# Designing a nanobody against a BON domain-containing protein

The target is a BON domain-containing protein from Chitinophagaceae: MNVLRFKFSLPALLILLFSFQIQSCKQKNNDGEIQTAIATKTQTDPSFAGVNATVKDGIVTLTGQCNDAPCKTNAEQAVKDIKGVKKVVNNITVAPVVVTADDPLKASVNQTLANYQGVQADVQDGVVTLRGEIKKDRLQQLMMDLNALKPKKIDNQLVIK

The starting nanobody, numbered sequentially along its chain, is: QVQLQESGGGLVQAGGSLRLSCTASGRTISTYSMGWFRQAPGKDREFVAAILLDLDLTDNAGSVKGRFTISRDNAKNTVYLQMNSLKPEDTAVYYCAATDSQTMYNPEAYDYWGQGTQVTVSS

The predicted pose of the binder on its target:
């Protein structure tokens, strides 16, 4: 939407100069400049990963998710330093400290699969998803080995070779 | 939309035998995993035995190894639990369960459950 064009339909030189003077009253709304500055920081600063911002009347509302409390604090401070920001509302959530509920299972699954060429696994939320190919005579042992790790669920998408 | 019905429970003296049956309806279960779980009063539901039907692969809980055997009859859409050398500790409600995953031990992986059949082993 090009608002600047509404004022230029008149041919008289004096009227054009008045239109430019009226445009200087746009100092009330710096939201576009603030939004641009935030977008620039988002591209250059990895501490803004996962953070979204909205700007209204000089008030910046931060949303999204951070991995730790320093991330939330740093994002707020970085936005406060932007010219024209009057207030920051920090609605960033800090992810619960998930001590890697899948990490021990992932490690055990990866160790098990070292003996099974052509088999890949994804582990998420205790669910082991198997992809790739396996020989028929290896499949029983693989399923015994994986079930012994006590996963929450095994989703078998393997193709028998 | 699998419905499971257990049968074969009852009262038996220690050292005796029972055979539990679990018949599935609604769908053919030949590619499912089937399990037996049990729950004694005041205790959590525990794994007893499972079969991965497409692999014909079975396993039993350590407490019942050598005494209980899981088997199947695909033509009848039925899984069995043969329980031998029964002990008073085997007294529980026995549940049949089914899942379309390759999971044996975790009851949370099982999507379909029967109503249960009581097994009571007297000393």
């Amino acid at each position: 939407m090009n608002v600047l064009r509404f004022k230029f339909s008149l041919p008289a030189l004096l009227i054009l100069l008045f239109s430019f003077q009226i445009q200087s009253c746009k100092q009330k709304n710096n939201d576009g400049e603030i939004q641009t500055a935030i977008a620039t920081k988002t591209q250059t600063d990895p501490s803004f990963a996962g953070v979204n911002a909205t700007v209204k009347d000089g008030i910046v509302t931060l949303t999204g998710q951070c991995n730790d409390a320093p991330c939330k604090t740093n994002a707020e401070q970085a936005v406060k330093d932007i010219k024209g920001v009057k207030k920051v509302v920090n609605n960033i959530t800090v992810a619960p400290v998930v001590v890697t509920a899948d990490d021990p299972l992932k490690a055990s699954v990866n160790q098990t699969l070292a003996n099974y060429q052509g088999v890949q696994a994804d582990v998420q939320d205790g669910v082991v998803t198997l992809r790739g190919e396996i020989k028929k005579d290896r499949l029983q042992q693989l399923m015994m080995d994986l079930n012994a790790l006590k996963p929450k669920k095994i989703d078998n998408q393997l193709v028998i070779k | 939309q699998v419905q499971l019905q257990e049968s074969g429970g009852g009262l038996v003296q220690a050292g005796g035998s029972l055979r539990l049956s679990c018949t599935a309806s609604g769908r053919t279960i030949s590619t499912y995993s089937m399990g037996w779980f049990r729950q004694a009063p005041g205790k959590d539901r525990e794994f007893v035995a499972a079969i991965l039907l497409d692999l014909d692969l079975t396993d039993n809980a350590g407490s019942v190894k050598g005494r209980f055997t899981i088997s199947r009859d695909n033509a009848k859409n039925t899984v069995y639990l043969q329980m031998n050398s029964l002990k008073p500790e085997d007294t529980a409600v026995y549940y049949c369960a089914a899942t379309d995953s390759q999971t044996m031990y975790n009851p949370e992986a099982y999507d379909y459950w029967g109503q249960g059949t009581q097994v009571t082993v007297s000393s």

All structures and binding effects described here are predicted by computer rather than measured in a laboratory.

## 1. Thr58→Pro and Gln102→Trp

In the binder's CDR2 loop, Thr58 only grazes target Met144, while Gln102 in CDR3 rests against target Met143, Ile154 and Asn156. What happens with Thr58→Pro and Gln102→Trp together?

The mutant ranks better and becomes the baseline. Pro58 makes no lasting contact. Trp102 keeps glutamine's contacts, including backbone hydrogen bonds to target Asn147 and Ile154, and also reaches target Leu139. Its large ring may suit this hydrophobic patch between helix and strand, but this pair cannot show which replacement helps.

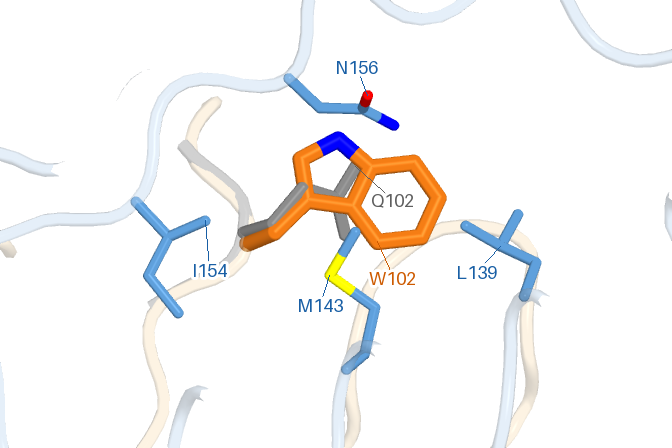
Gln102→Trp, with the old side chain gray, the new one orange, and target Leu139, Met143, Ile154 and Asn156 blue. Each close-up shows one of several predicted models, with close polar atoms joined by dashes; only those that persist from model to model count as bonds in the text.

## 2. Trp102→Asn

Binder Trp102 now lies against target Leu139, Met143, Ile154 and Asn156. How does the small, polar replacement Trp102→Asn fare?

It is predicted to be tolerated, ranking about level, and the baseline keeps tryptophan. Asn102 loses target Leu139 and Asn156 but retains the backbone hydrogen bonds, which may provide much of this position's hold.

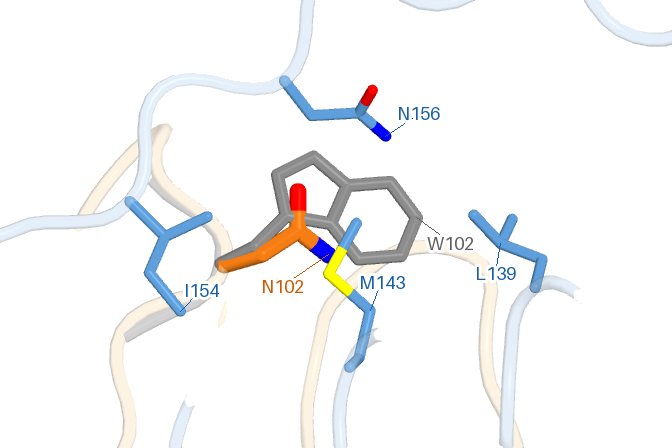
Trp102→Asn beside target Leu139, Met143, Ile154 and Asn156.

## 3. Asp100→Glu

Asp100 in CDR3 has no steady contact with the target. Does lengthening it by one carbon, Asp100→Glu, matter?

The mutant scores above the baseline and replaces it. Glu100 also stays clear of the target, although binder Leu52 now settles against target Met143. The effect may be indirect, through loop shape.

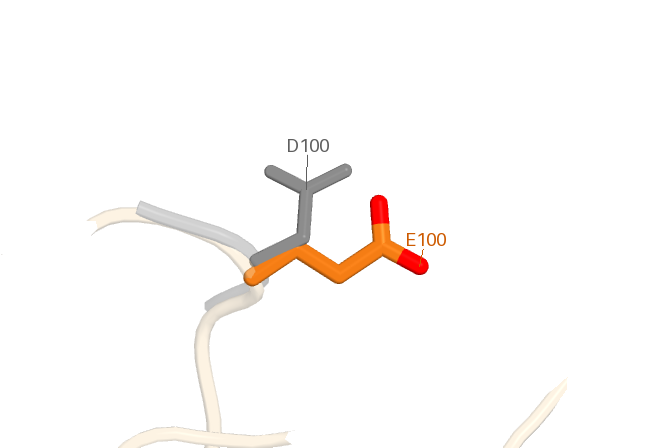
Asp100→Glu, with no target residue near enough to draw.

## 4. Leu52→Tyr and Tyr105→Gln

Leu52 in CDR2 touches target Met143, and Tyr105 in CDR3 lies against target Asn147 and Lys150. What follows from Leu52→Tyr with Tyr105→Gln?

The pair ranks far worse and is dropped. No reliable bound structure emerges, so contacts cannot explain the result or assign it to either replacement.

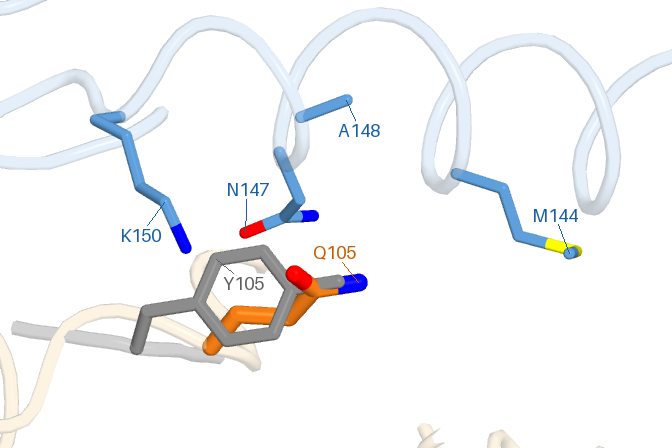
Tyr105→Gln with target Met144, Asn147, Ala148 and Lys150.

## 5. Thr103→Glu

Binder Thr103 leans on target Lys153 and hydrogen-bonds to the backbone of target Ile154. What does Thr103→Glu do, placing a negative charge near that lysine?

The modelled interaction gets weaker, so threonine stays. Glu103 touches target Pro151 instead of its former partners. Binder Ser101 picks up the bond to Ile154 and binder Asp111 forms a salt bridge with Lys153, but binder Tyr105 loses target Lys150 and binder Asn106 loses its hydrogen bond to target Lys152. A short hydroxyl side chain probably fits this strand better than a long acid.

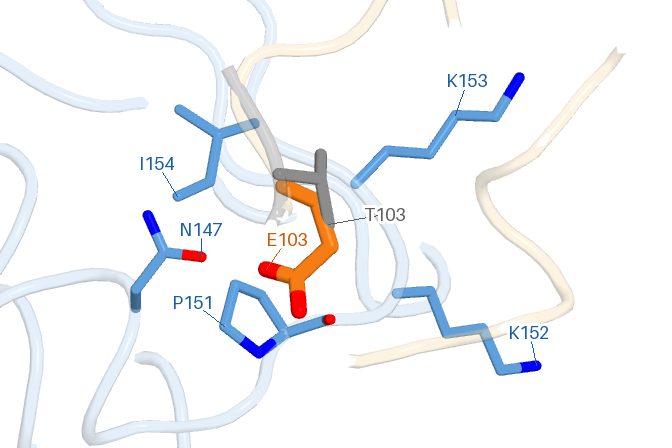
Thr103→Glu among target Asn147, Pro151, Lys152, Lys153 and Ile154.

## 6. Trp102→Gln

Binder Trp102 still spans target Leu139, Met143, Ile154 and Asn156. What if Trp102→Gln restores the starting residue?

This mutant scores below the baseline and is set aside. Gln102 keeps every contact except target Leu139. That loss may contribute, but asparagine also loses Leu139 without penalty on the earlier baseline, so contacts alone do not explain the difference.

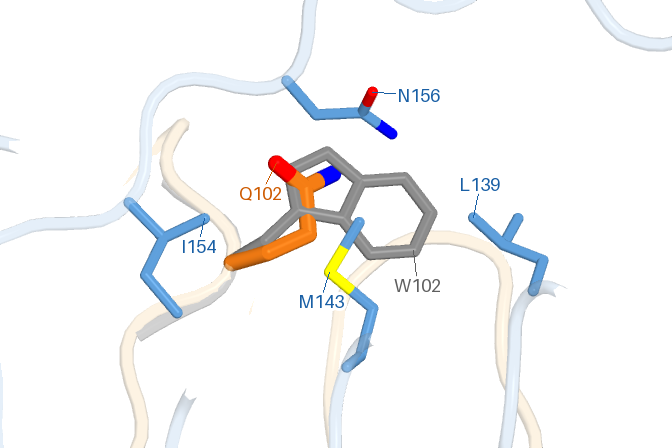
Trp102→Gln near target Leu139, Met143, Ile154 and Asn156.

## 7. Leu55→Ala and Leu57→Tyr

CDR2 faces the target helix, with binder Leu55 on target Leu139 and Met143 and binder Leu57 on target Gln140. How do Leu55→Ala and Leu57→Tyr perform together?

They are predicted to be advantageous, and both enter the baseline. Ala55 has no persistent contact, while Tyr57 stays on Gln140. Less bulk at 55 may ease the fit, or the ring may cover the helix better, but the two effects are not separated.

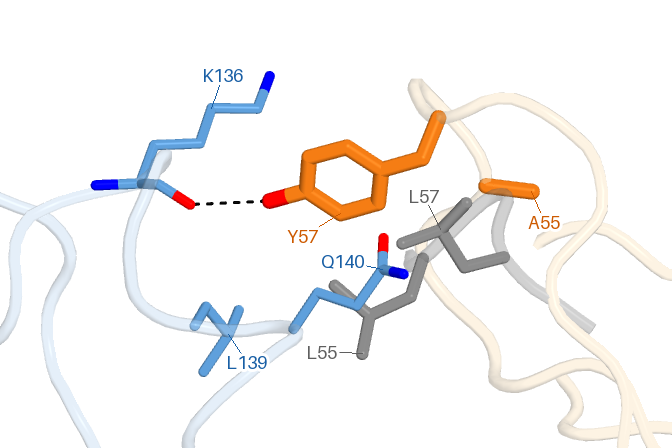
Leu57→Tyr and Leu55→Ala near target Lys136, Leu139 and Gln140, with the old binder overlaid on the new pose.

## 8. Leu53→Gly

Leu53 in CDR2 makes no lasting target contact. What comes of removing its side chain with Leu53→Gly?

The modelled interaction gets stronger, and Gly53 is carried forward. It has no target partner either, but binder Tyr57 now also reaches target Leu139. Glycine's backbone freedom may let the loop sit more comfortably against the helix.

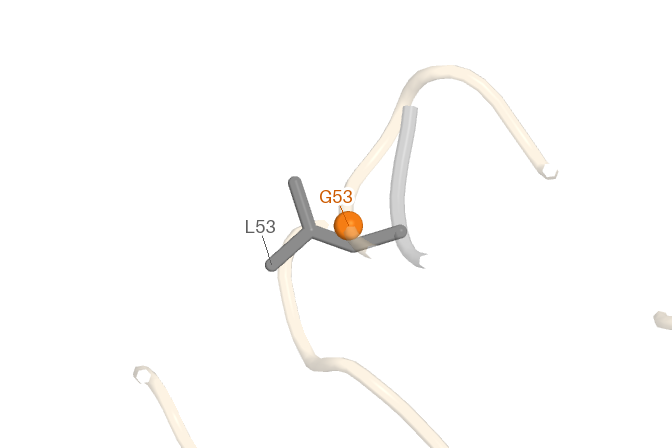
Leu53→Gly, with no target residue close enough to show.

## 9. Ser101→Gly

Ser101 in CDR3 rests on target Lys153. How does glycine do here, in Ser101→Gly?

It ranks worse, and serine remains. Gly101 loses the lysine contact, binder Trp102 loses its backbone bond with target Ile154, and binder Tyr57 leaves target Leu139, although binder Ala55 gains target Gln140. Extra flexibility may unsettle a segment that pairs with the target strand.

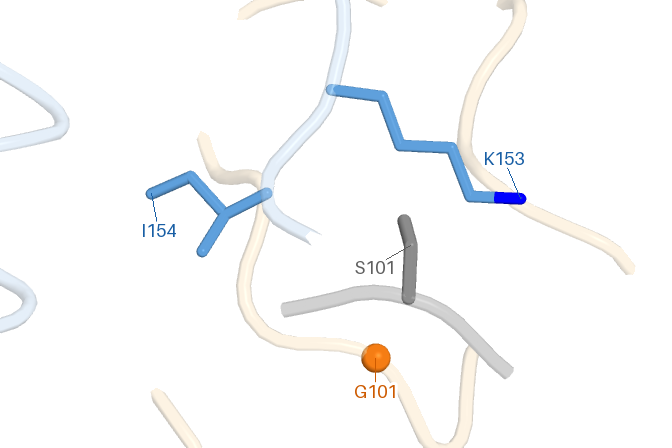
Ser101→Gly beside target Lys153 and Ile154.

## 10. Tyr57→Phe and Tyr105→Ser

Binder Tyr57 covers target Leu139 and Gln140, and binder Tyr105 covers target Asn147 and Lys150. What is the effect of Tyr57→Phe with Tyr105→Ser?

The mutant scores far below the baseline and is discarded. Phe57 keeps the same partners, whereas Ser105 merely brushes Lys150. This suggests that losing the ring at 105 is the costly part, though the pair does not prove it.

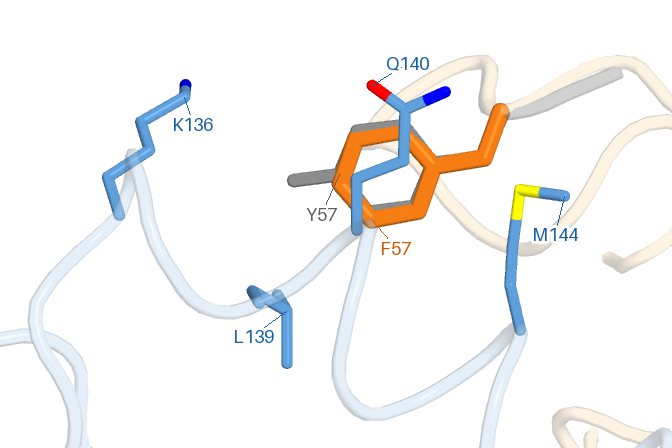
Tyr57→Phe with target Lys136, Leu139, Gln140 and Met144.

## 11. Leu52→Asn and Tyr57→Thr

Binder Leu52 now only skims target Met143, Met144 and Asn147, while binder Tyr57 lies on target Leu139 and Gln140. How does the helix receive the polar pair Leu52→Asn and Tyr57→Thr?

The pair is predicted to be very damaging and is not kept. The binder shifts, putting Asn52 on target Met143 and Thr57 on target Gln140 and Met144. Binder Ala55 gains target Gln140 and Met143, and binder Trp102 reaches target Leu130. These new contacts may reflect a poorer seating after hydrophobic bulk is lost.

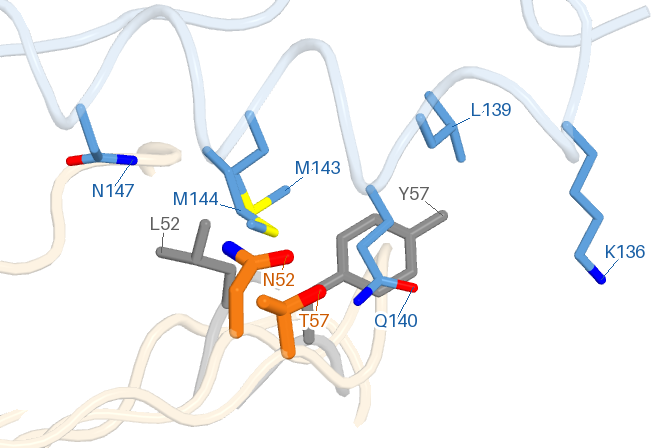
Tyr57→Thr and Leu52→Asn along target Lys136, Leu139, Gln140, Met143, Met144 and Asn147.

## 12. Ala109→Thr

Ala109 in CDR3 sits against target Lys153. What does the larger, branched side chain of Ala109→Thr bring?

The modelled interaction gets much weaker, so alanine stays. Thr109 touches target Lys152 as well as Lys153, but binder Asn106 loses its hydrogen bond to the Lys152 backbone and binder Tyr105 leaves target Lys150. The added bulk probably nudges CDR3 away from this target loop.

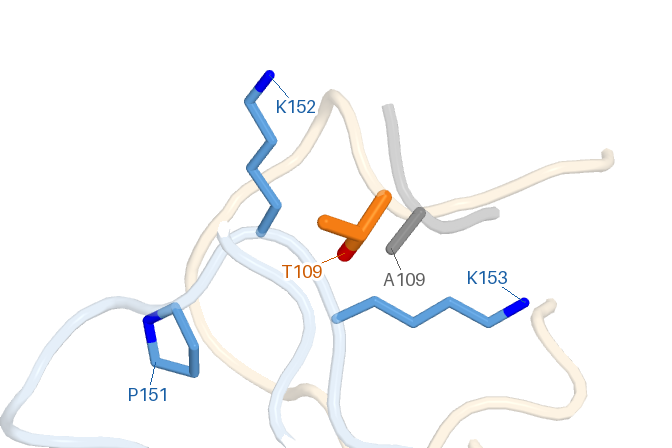
Ala109→Thr next to target Pro151, Lys152 and Lys153.

## 13. Leu52→Phe and Ser101→Gly

Binder Leu52 lightly contacts target Met143, Met144 and Asn147, and binder Ser101 meets target Lys153. Where does Leu52→Phe with Ser101→Gly rank?

It ranks far worse, leaving the baseline unchanged, and yields no dependable pose to inspect. Ser101→Gly alone is predicted to be less damaging, so phenylalanine probably adds to the harm, perhaps by crowding.

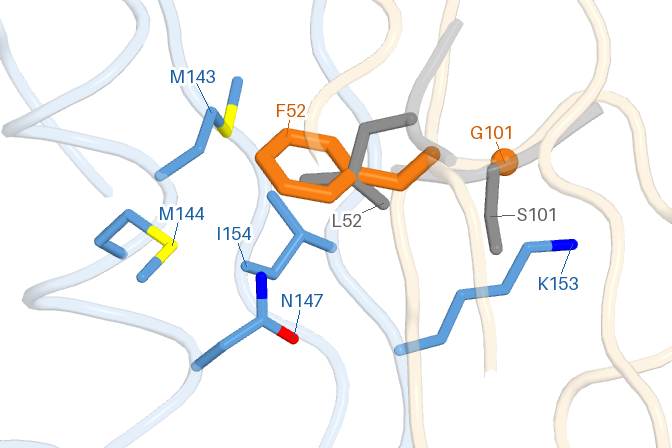
Leu52→Phe and Ser101→Gly with target Met143, Met144, Asn147, Lys153 and Ile154.

## 14. Trp102→Glu and Thr103→Val

Binder Trp102 contacts target Leu139, Met143, Ile154 and Asn156, while its neighbour Thr103 touches target Lys153 and bonds to the Ile154 backbone. What results from Trp102→Glu with Thr103→Val?

The mutant scores far below the baseline and is dropped. Glu102 keeps its backbone bonds but loses Leu139 and Asn156. Val103 touches Lys153 and Ile154 but has no hydroxyl to bond with. Binder Asp54 and Ala55 gain hydrogen bonds, while binder Asn106 loses its own and binder Tyr57 leaves Leu139. A charge in a hydrophobic patch and the missing hydroxyl could both contribute.

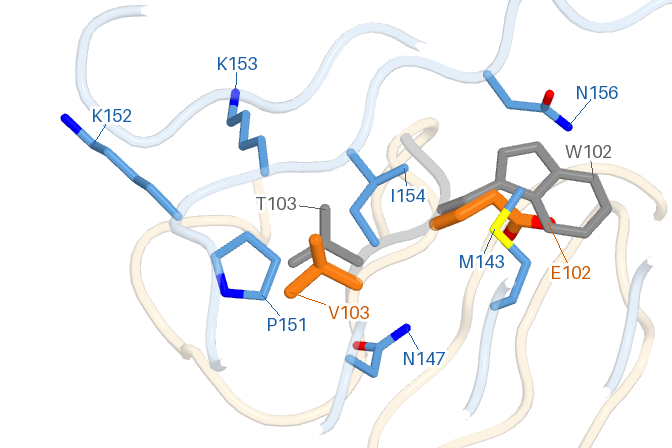
Trp102→Glu and Thr103→Val among target Met143, Asn147, Pro151, Lys152, Lys153, Ile154 and Asn156.

## 15. Tyr57→Phe and Trp102→Phe

Binder Tyr57 and Trp102 both touch target Leu139, alongside their other partners. What if both stay aromatic, through Tyr57→Phe and Trp102→Phe?

The combination is predicted to be strongly damaging, and neither replacement is kept. Phe57 lies on target Gln140 and Met144, and Phe102 on target Met143, Ile154 and Asn156. Neither reaches Leu139, and binder Met104 loses Met144. Poorer coverage of the helix's hydrophobic face is a plausible cause.

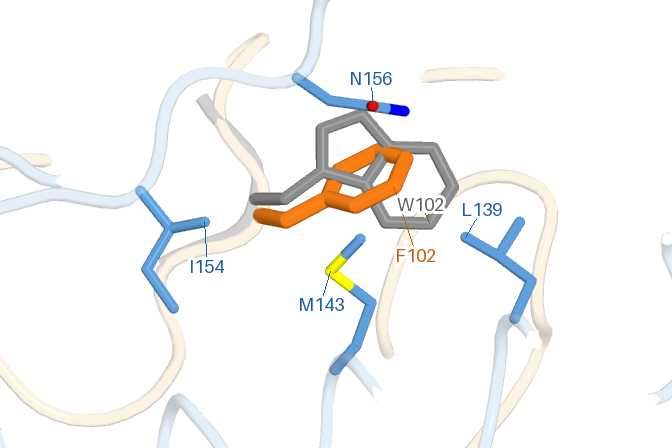
Trp102→Phe beside target Leu139, Met143, Ile154 and Asn156.

## 16. Met104→Thr

Met104 in CDR3 nestles against target Met144 and Asn147, its backbone bonding to the latter. How does the shorter, polar Met104→Thr compare?

It ranks far worse, so methionine stays. Thr104 adds a hydrogen bond to Asn147 but loses Met144. Binder Tyr57 and Tyr105 gain bonds to the backbones of target Lys136 and Lys150, respectively, while Tyr105 leaves Asn147. The new polar contacts apparently cannot make up for methionine's hydrophobic reach.

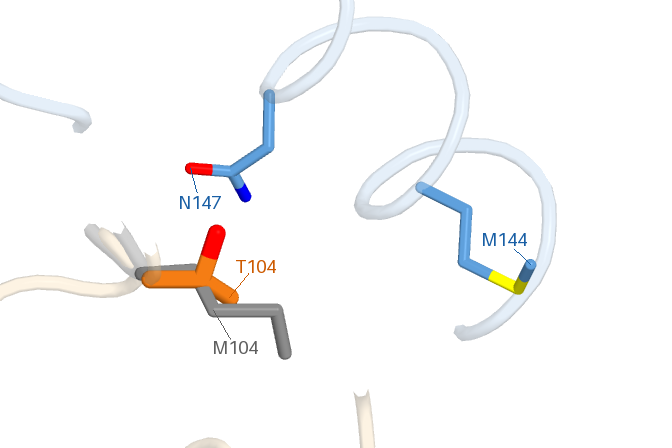
Met104→Thr against target Met144 and Asn147.

## 17. Tyr57→Phe

Binder Tyr57 rests on target Leu139 and Gln140. What does Tyr57→Phe do alone, removing only the hydroxyl?

The mutant ranks about the same, and the baseline keeps tyrosine. Phe57 holds the same contacts, so the hydroxyl seems dispensable. This points to Tyr105→Ser and Trp102→Phe as the likely sources of harm in mutants 10 and 15, though paired replacements can interact.

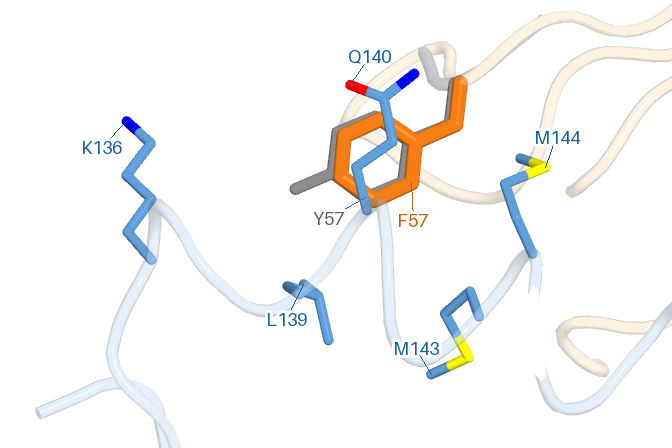
Tyr57→Phe near target Lys136, Leu139, Gln140, Met143 and Met144.

## 18. Met104→Gln

Binder Met104 lies against target Met144 and Asn147. What about Met104→Gln, which is similar in length but ends in an amide?

The modelled interaction gets far weaker, and methionine is retained. Gln104 keeps the Asn147 contacts but, like threonine, loses Met144. Hydrophobic character, and not merely length, appears to matter here.

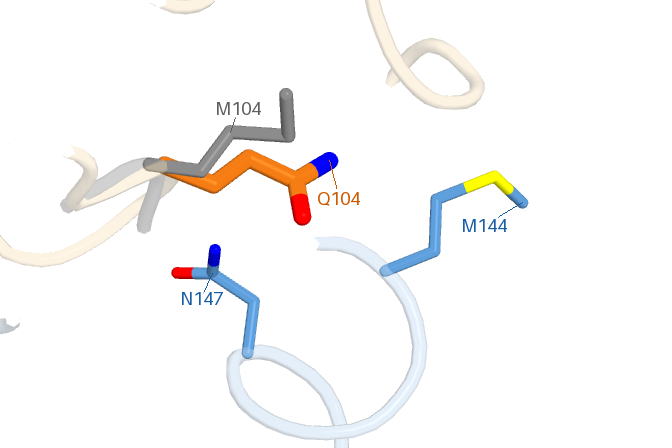
Met104→Gln beside target Met144 and Asn147.

## What the predictions favor

The best design is mutant 8, which ranks far better than the start. It carries Leu53→Gly, Leu55→Ala, Leu57→Tyr, Thr58→Pro, Asp100→Glu and Gln102→Trp.

Its sequence is: QVQLQESGGGLVQAGGSLRLSCTASGRTISTYSMGWFRQAPGKDREFVAAILGDADYPDNAGSVKGRFTISRDNAKNTVYLQMNSLKPEDTAVYYCAATESWTMYNPEAYDYWGQGTQVTVSS

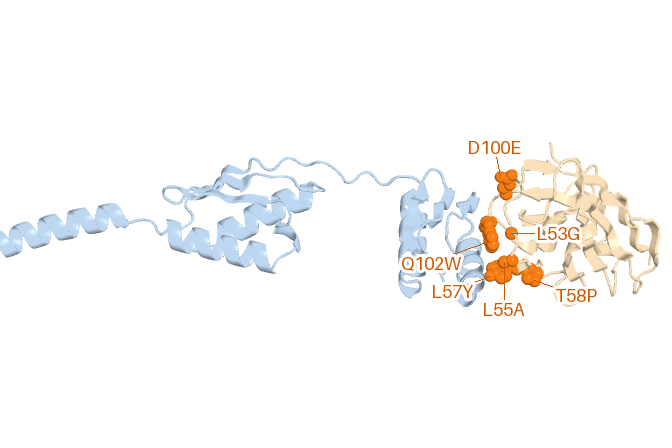
The final complex, with the target pale blue, the binder pale orange and side chains that differ from the start as orange spheres.

CDR3 carries most of the confidently predicted interface. The predictions favor tryptophan at binder position 102, bridging target Leu139 and Met143 to Ile154 and Asn156, although asparagine is tolerated on an early baseline. They also favor hydrophobic Met104 against target Met144, and probably the ring of Tyr105 over target Asn147 and Lys150. Around target Lys153, they prefer the binder's small Ser101, Thr103 and Ala109, which appear to preserve hydrogen bonds from binder Trp102, Thr103 and Asn106 to the target backbone.

In CDR2, the predictions favor tyrosine or phenylalanine at 57 against target Leu139 and Gln140, accompanied by Ala55 and Leu52. Binder Gly53 and Glu100 are advantageous in the models without any steady target contact.

The predictions argue against polar replacements at binder position 104, glycine at 101, glutamate at 103 and added bulk at 109. Every mutant that replaces binder Leu52 or Tyr105 also ranks far worse, though always with a second replacement present. A new contact is a poor guide to predicted binding when it comes at the expense of hydrophobic packing on the helix or hydrogen bonds to the target backbone.